Mutating a minibinder against a halobacterial thioredoxin

The starting design is a helical minibinder that lays its second and fourth helices against a thioredoxin from Halobacteria. Nothing here comes from experiment: the structures and the effects on binding are all computed.

Target sequence: MAATDHDRIVHVDDDSYETAVGDGLVLLDFWAEWCGPCTALGPVVEEHPRLTVAKIDADENEATMEEFGVRSIPTMILFERGEPVEVFAGKVAYPKLERAIEKHA

Starting design: SVSRRELVRSIKRRFRRLSSAEAILAFFGWALRRFIEELSERDMFELLLEALRQLYRNGELTEEWARRFIEVYRRAVRRRRRALRRRRRSR

The predicted pose of the binder on its target:
């Protein structure tokens, strides 16, 4: 297992994110390299086998940022069967994130 | 038609079930894209107003929040107009 690669952590862009969030339970993670407080999601994915994480670079994917009105990072949007159900704007503690995932799992 | 009206009503109902301005905004943007062919521009504006009314009911409405919703709305309208032009060319 590569240190940075988890089978259920994928990278998406303006063209691919919609397909990636379309089925099941997916956490769309808006990140950037300069983001000190962005959350490591490997542990979350390991604890929640039905969860996929789709990472989208906020600096390179302005259209998706604008579509969802995202103005700051970190921001994560939880999708259930393609529909947004929760948003986490700013730093979020693992227990809060995990509780929301369990509610929709 | 009845189908379009019911769609608009169902989207409005979901606004009431979401727990934060951020969640309402994300769902609003999603809904306008997901139903781009079913919703008219008038429907999209009606949904904008209803989302802002919901923020008001929740005690969350500010000028900054209104601006964020309007930006999402404007982007969705532009996307709809582009999609309609593509359909004419692909015929």
């Amino acid at each position: 297992m590569a240190a940075t690669d988890h089978d259920r952590i994928v990278h998406v862009d303006d063209d691919s994110y919609e397909t990636a969030v379309g089925d099941g339970l997916v956490l769309l993670d808006f990140w950037a390299e300069w983001c000190g407080p962005c959350t490591a999601l490997g542990p979350v994915v390991e604890e929640h086998p039905r969860l996929t994480v789709a990472k989208i670079d906020a600096d390179e994917n302005e259209a998706t940022m604008e579509e969802f009105g995202v103005r700051s990072i970190p921001t994560m949007i939880l999708f259930e069967r393609g529909e947004p159900v929760e948003v986490f704007a700013g730093k979020v503690a693992y227990p809060k994130l995990e509780r929301a995932i369990e509610k929709h799992a | 038609s009845v189908s379009r009206r019911e769609l608009v009503r169902s989207i409005k109902r979901r606004f009431r079930r979401l727990s934060s301005a951020e969640a309402i905004l994300a769902f609003f943007g999603w809904a306008l894209r997901r139903f781009i062919e079913e919703l008219s521009e008038r429907d999209m504006f009606e949904l904008l107003l209803e989302a802002l009314r919901q923020l008001y009911r929740n005690g969350e409405l500010t000028e900054e929040w209104a601006r964020r919703f309007i930006e999402v709305y404007r982007r969705a309208v532009r996307r709809r107009r582009r999609a309609l032009r593509r359909r004419r060319r692909s015929r």

Helix 2 crosses the target's strands and neighbouring loops, with binder E22 against target V87, L25 against target F68 and G69, A26 against target I77, and F27 and W30 near target E83. Around these run salt bridges: binder R14 to target E83, binder R33 to target E18 and E67, and, from helix 4, binder E64 and E71 to target R71, binder R75 to target E66, and binder R79 to target E67. All mutations are in the binder. Each design is made from the best so far, the incumbent, and compared with it.

Design 1. In F27Q+R68Q, the outgoing F27 rests on target E83, while R68, in helix 4, hydrogen-bonds to the backbone of target G69 and lies against the like-charged target R71. Predicted affinity falls sharply relative to the starting design. The complex cannot be placed reliably, so neither mutation can be singled out.

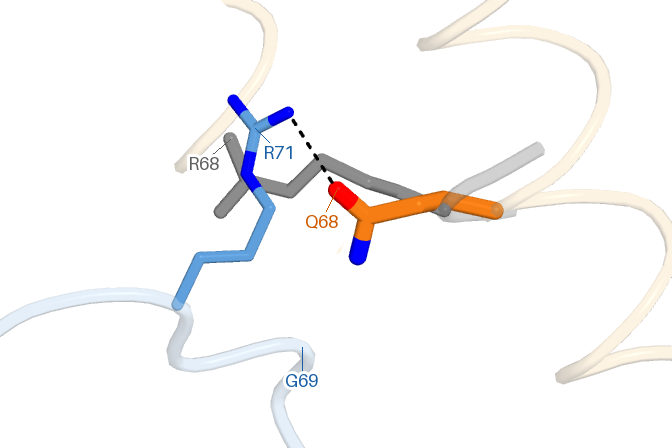
R68Q beside target G69 and R71, with the old side chain gray, the new one orange and target residues blue. Throughout, dashed lines are the polar contacts of just the one model drawn; the text follows the consensus of the predictions, so the two can differ.

Design 2. F27Y+R68Q changes the same contacts with target E83, G69 and R71, this time keeping a ring at 27. With the starting design as baseline, it lowers predicted affinity, again without a dependable pose. The loss is smaller than with Q27, which suggests that an aromatic suits this position better than an amide.

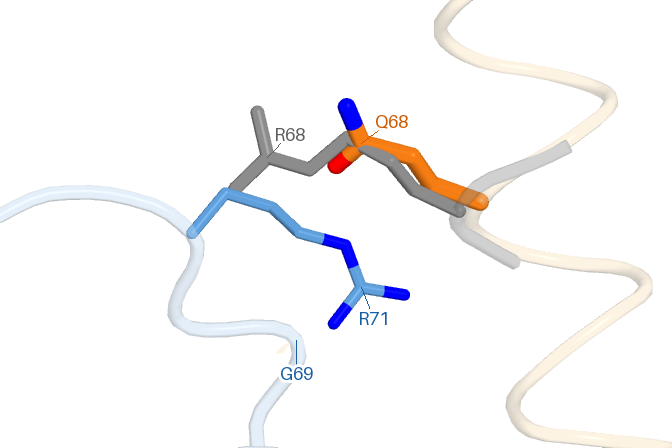
R68Q with target G69 and R71.

Design 3. A23L+R33K+E71H replaces an alanine in helix 2 that just grazes target V87, the arginine paired with target E18 and E67, and a glutamate paired with target R71. The variant looks, in the model, like a much better binder and becomes the incumbent. L23 stretches along the target strand from P84 to V87, K33 keeps both salt bridges, and H71 moves against target E66, although A26 eases off target I77. The added nonpolar contact at 23 is a plausible cause, but the three mutations are not separated.

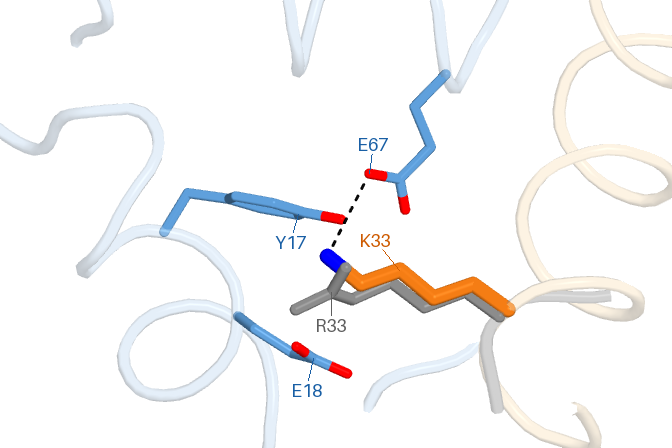
R33K near target Y17, E18 and E67.

Design 4. E22N+L23A alters neighbours in helix 2: E22 lies over target V87 and A89, and L23 covers target P84 to V87. The computed binding outlook is strongly negative. N22 reaches only V87, and A23 hardly meets the target. Shortening both side chains uncovers much of the strand, the likely reason for the loss.

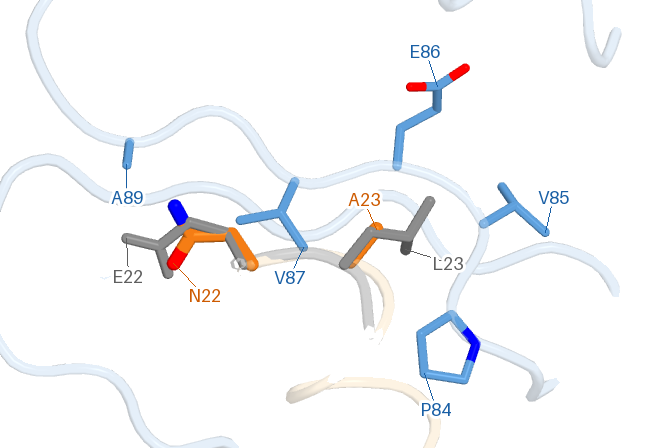
L23A and E22N along target P84 to V87 and A89.

Design 5. L23Y+A26V+R68L changes the leucine on the target strand, an alanine that only brushes target F68, I77, P84 and V87, and the arginine bonded to target G69. Predicted affinity drops far below the incumbent's. No trustworthy pose emerges, leaving the cause open.

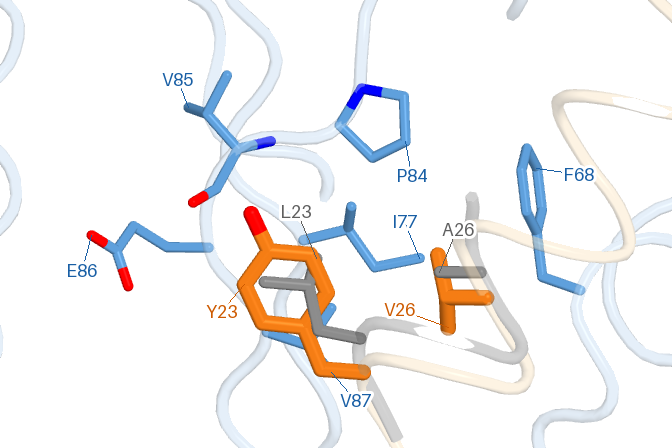
L23Y and A26V with target F68, I77 and P84 to V87.

Design 6. A26V+R75V takes that same loosely fitting alanine, along with a helix 4 arginine that touches target A63 and forms a salt bridge with target E66. The pair raises predicted affinity and is carried forward. V26 now sits firmly against target F68, I77, P84 and V87, and V75 still touches target E66, while L23 loses target P84 and W30 its packing against target G82. Valine probably fills a hydrophobic hollow that alanine leaves partly empty, though R75V may also contribute.

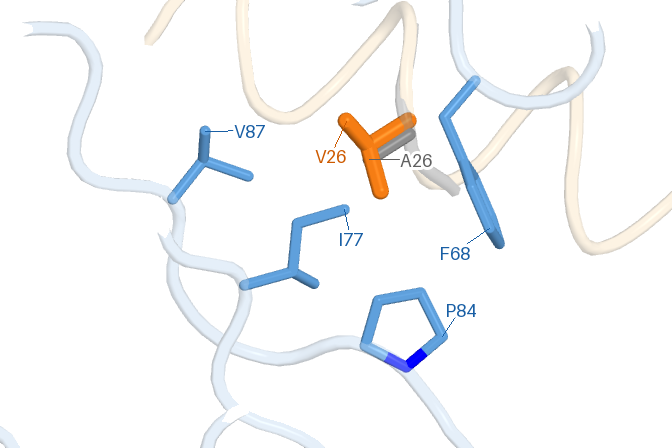
A26V among target F68, I77, P84 and V87.

Design 7. V26T+F27L+K33L replaces the valine in that hollow, a ring now only skimming target E83 and P84, and the lysine paired with target E18 and E67. The prediction is for a much worse binder. T26 loses target V87, L27 merely grazes target P84, and L33 touches target E67 without any salt bridge. A hydroxyl in a greasy site and a leucine beside carboxylates could both be costly.

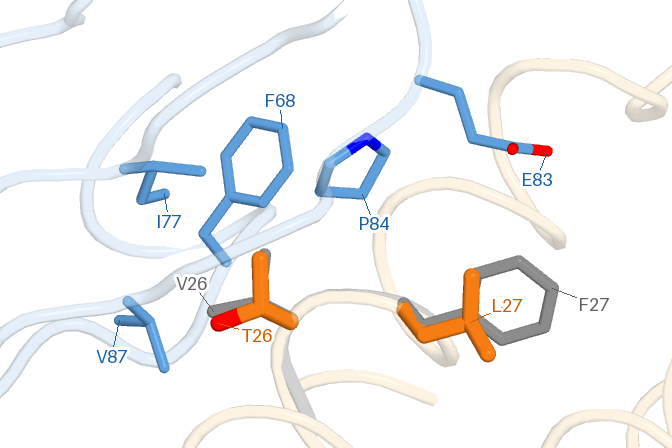
V26T and F27L with target F68, I77, E83, P84 and V87.

Design 8. E22W+K33Y+R68Y puts aromatics where E22 touches target V87, K33 pairs with target E18 and E67, and R68 bonds to target G69. The modelled outlook for binding is very poor. W22 covers target V87 and A89, Y33 leans on target E67, and Y68 hydrogen-bonds to target R71. These contacts seem not to repay the lost salt bridges and backbone hydrogen bond.

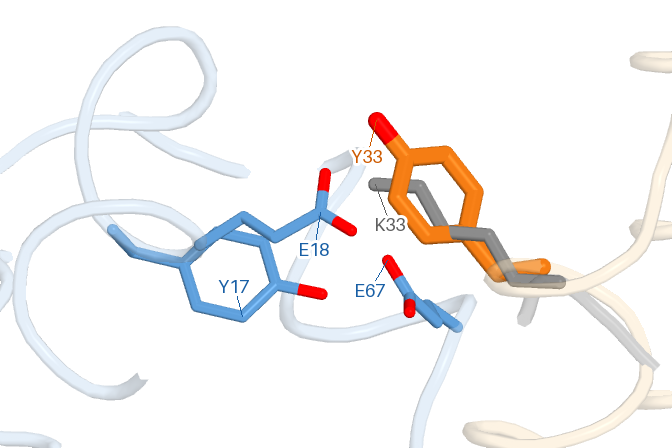
K33Y near target Y17, E18 and E67.

Design 9. L23F+V26E changes the leucine along target V85 to V87 and the valine against target F68, I77, P84 and V87. Affinity is predicted to decrease steeply, and the pose is uncertain. Burying a carboxylate among nonpolar side chains should be expensive, but the ring at 23 may share the blame.

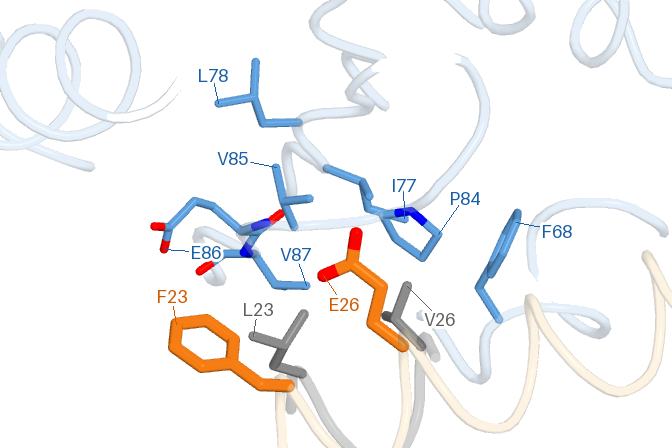
L23F and V26E, laid onto the earlier design's pose, with target F68, I77, L78 and P84 to V87.

Design 10. R14E+L23V reverses the helix 1 charge that pairs with target E83 and shortens the leucine along target V85 to V87. Against the incumbent, this lowers computed affinity. E14 now faces a like charge, and V23 no longer reaches target V85, though W30 regains its packing against target G82. Repulsion and reduced coverage are both reasonable explanations.

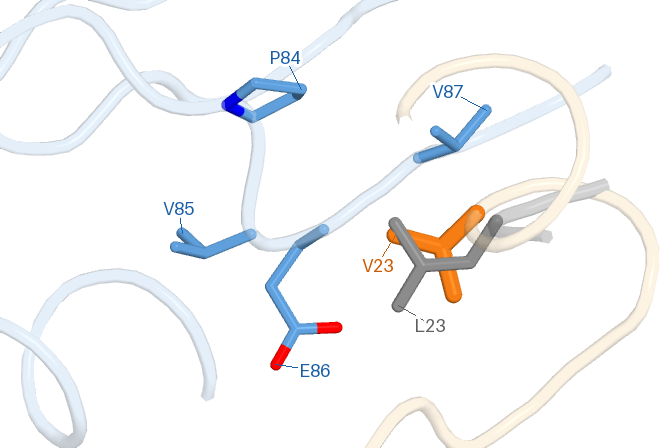
L23V beside target P84 to V87.

Design 11. L23Y+L25F enlarges two helix 2 leucines, one on the target strand and the other against target G69. The variant looks far weaker in the prediction. Y23 keeps the strand contacts and hydrogen-bonds to the backbone of target V85, and F25 adds target F68, but E22 leaves target V87 and K33 stops lying against target E18. The rings may be disturbing the seating of the helix.

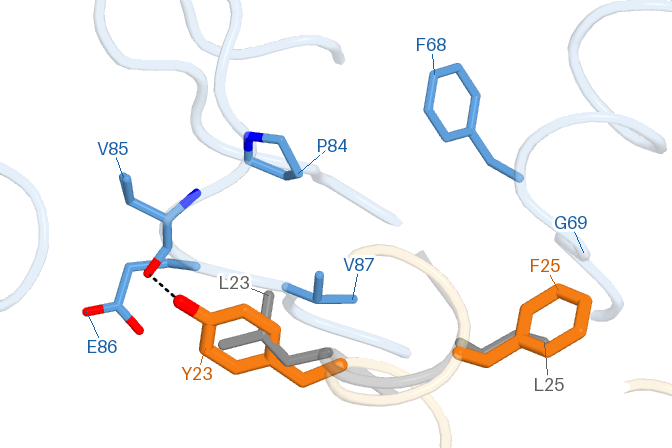
L23Y and L25F with target F68, G69 and P84 to V87.

Design 12. L25A+F27I+R68Q removes the leucine against target G69, the ring near target E83 and P84, and the arginine bonded to target G69. The predicted outlook is decidedly unfavorable. A25 and I27 only brush target F68 and P84 respectively, and Q68 touches target G69 without the hydrogen bond. R14 gains a bond to the backbone of target P84, apparently too little to compensate.

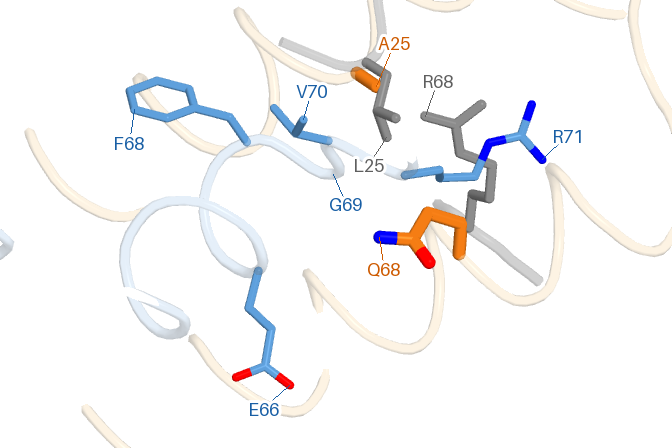
R68Q and L25A with target E66 and F68 to R71.

Design 13. R14A+L25Y replaces the arginine paired with target E83 and the leucine beside target G69. Modelled affinity decreases greatly. With no well-defined pose, the missing salt bridge cannot be distinguished from possible crowding by tyrosine.

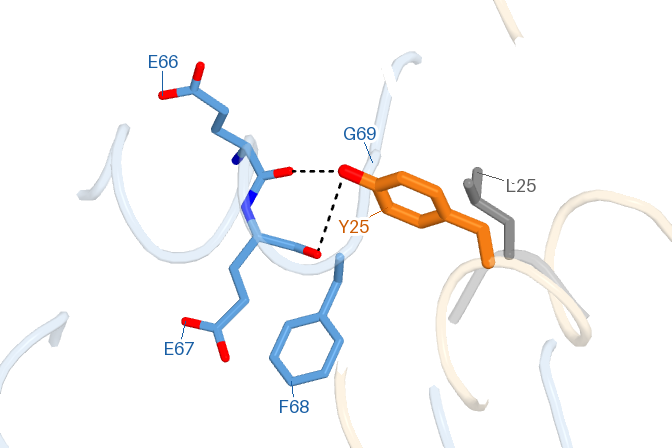
L25Y next to target E66 to G69.

Design 14. L25F+K33F puts phenylalanine at the contact with target G69 and in place of the lysine paired with target E18 and E67. It lowers predicted affinity. F25 touches target F68 and G69, and F33 only target E67. Elsewhere W30 reaches target F68, binder E64 pairs with target R71, and R79 bonds to the backbone of target A63. The loss despite these gains suggests that the charge at 33 matters, although F25 could also be unhelpful.

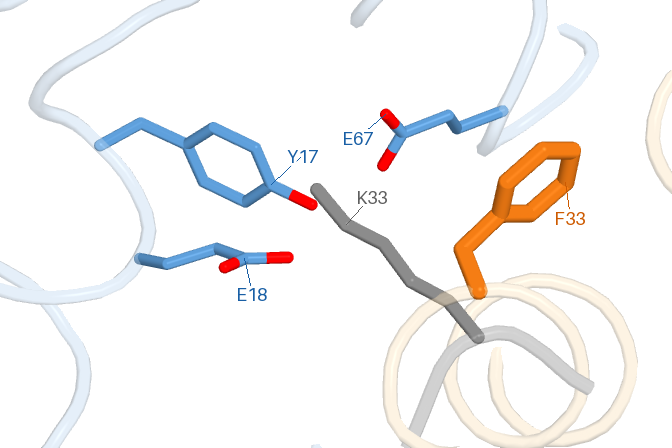
K33F near target Y17, E18 and E67.

Design 15. R14S+K33R changes the residues that form salt bridges with target E83 and with target E18 and E67. The model rates it about equal to the incumbent, which stays. S14 makes no lasting contact, while R33 pairs with target E18 and rests on target E67. Unless the effects cancel, the bridge from 14 is dispensable and either basic residue serves at 33.

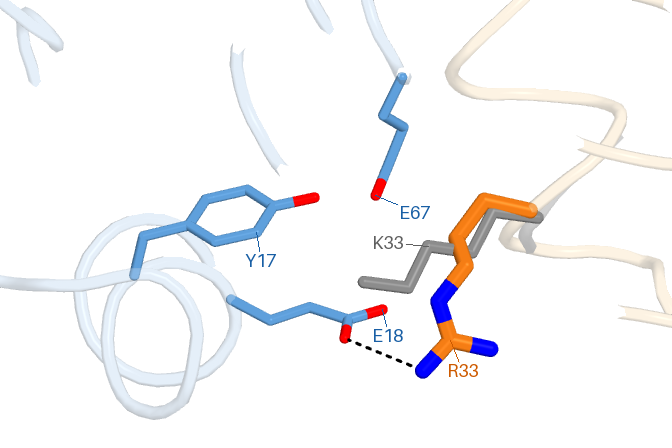
K33R near target Y17, E18 and E67.

Design 16. L23I+K33Y alters the leucine along target V85 to V87 and, again, the lysine between the target glutamates. The computed binding outlook is negative. I23 covers target P84 to V87, Y33 touches target E18 and E67, and binder E64 pairs with target R71. Since packing is preserved, the lost charge at 33 is the likelier cause.

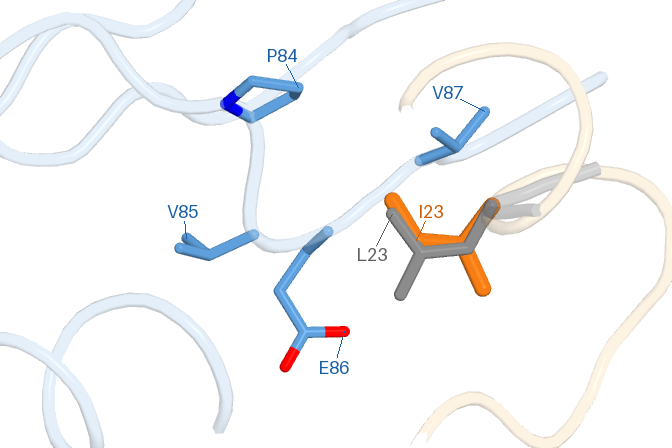
L23I beside target P84 to V87.

Design 17. L23R+F27V+W30Y changes the leucine on the strand, the ring near target E83 and P84, and the tryptophan that lies on those same residues and hydrogen-bonds to the backbone of target G82. Expected affinity falls far below the incumbent's. No convincing pose is found, so the damage cannot be assigned to one position.

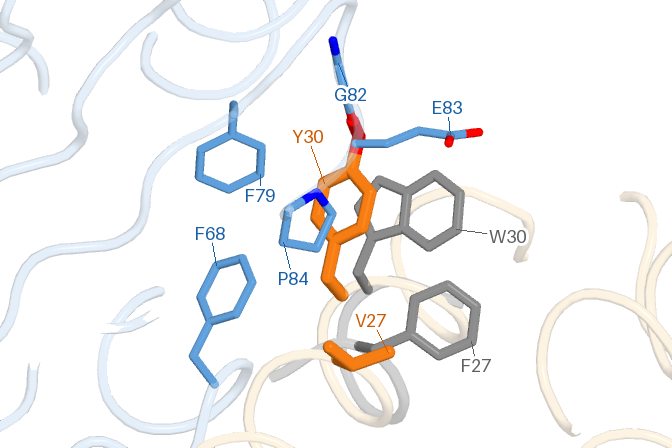
W30Y and F27V with target F68, F79 and G82 to P84.

Design 18. L18A+L25V trims a binder loop leucine that makes no stable target contact and the leucine against target G69. The pair raises predicted affinity and gives a new incumbent. A18 stays clear of the target, and V25 only brushes target F68 and G69. R14 gains a hydrogen bond to the backbone of target P84 and W30 settles against target G82, while K33 loses its packing against target E18. The helix may be seating differently, but the mutated residues' own contacts do not explain the gain.

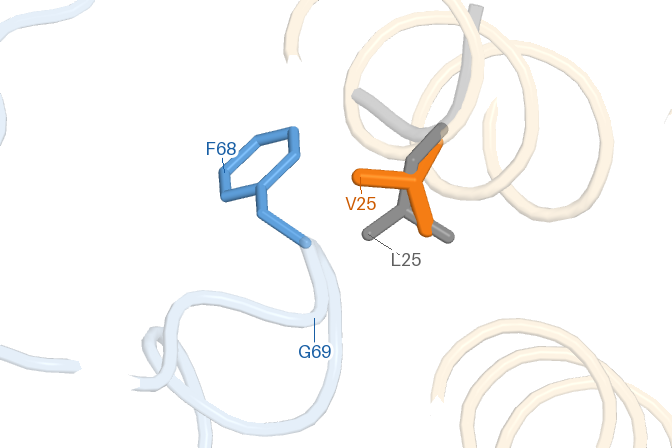
L25V beside target F68 and G69.

Design 19. E22L+V26S replaces the glutamate over target V87 and A89 and the valine in the hydrophobic hollow. The variant is predicted to be a much poorer binder. L22 keeps the same contacts, whereas S26 only grazes target F68, I77, P84 and V87. L23 gains target P84 as F27 loses it. A small, polar residue underfilling the hollow is the most likely explanation.

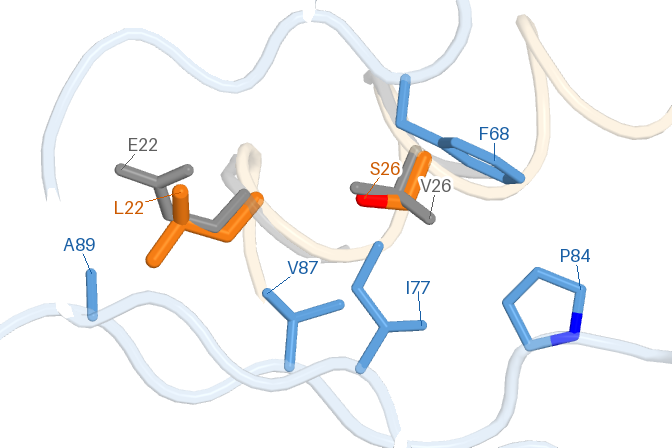
V26S and E22L with target F68, I77, P84, V87 and A89.

The best design overall is design 18, which carries L18A+A23L+L25V+A26V+R33K+E71H+R75V. It has a confidently modelled interface and is predicted to bind far better than the start.

Final design: SVSRRELVRSIKRRFRRASSAELIVVFFGWALKRFIEELSERDMFELLLEALRQLYRNGELTEEWARRFIHVYRVAVRRRRRALRRRRRSR

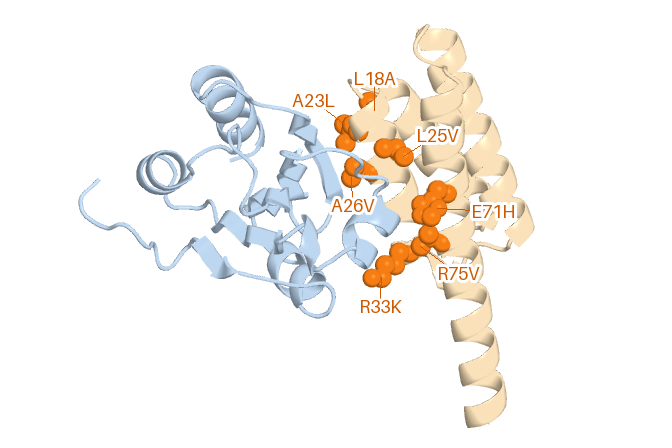
The final complex, with the target pale blue, the binder pale orange and side chains that differ from the start as orange spheres.

For this target, the predictions favor a closely fitted hydrophobic centre on helix 2, with the caveat that every design changes several residues at once. Valine at binder position 26 fills the hollow formed by target F68, I77, P84 and V87, and leucine at 23 covers the strand from target V85 to V87. Polar or charged residues at 26, and aromatics or arginine at 23, appear only in designs with much lower predicted affinity. At 25, valine is favored despite little contact, and rings are best avoided.

Around that centre, the predictions favor lysine or arginine at binder position 33, facing target E18 and E67, over any uncharged replacement tried. They also favor keeping binder E22, F27, W30 and R68, the last two bonded to the backbone of target G82 and G69. Every design that changes one of these is predicted to be weaker, even when it removes the like-charge pairing of binder R68 with target R71. Peripheral salt bridges look more negotiable: those from binder positions 14, 71 and 75 can be given up in designs that hold or improve their predicted binding, though an acid at 14, next to target E83, is one to avoid.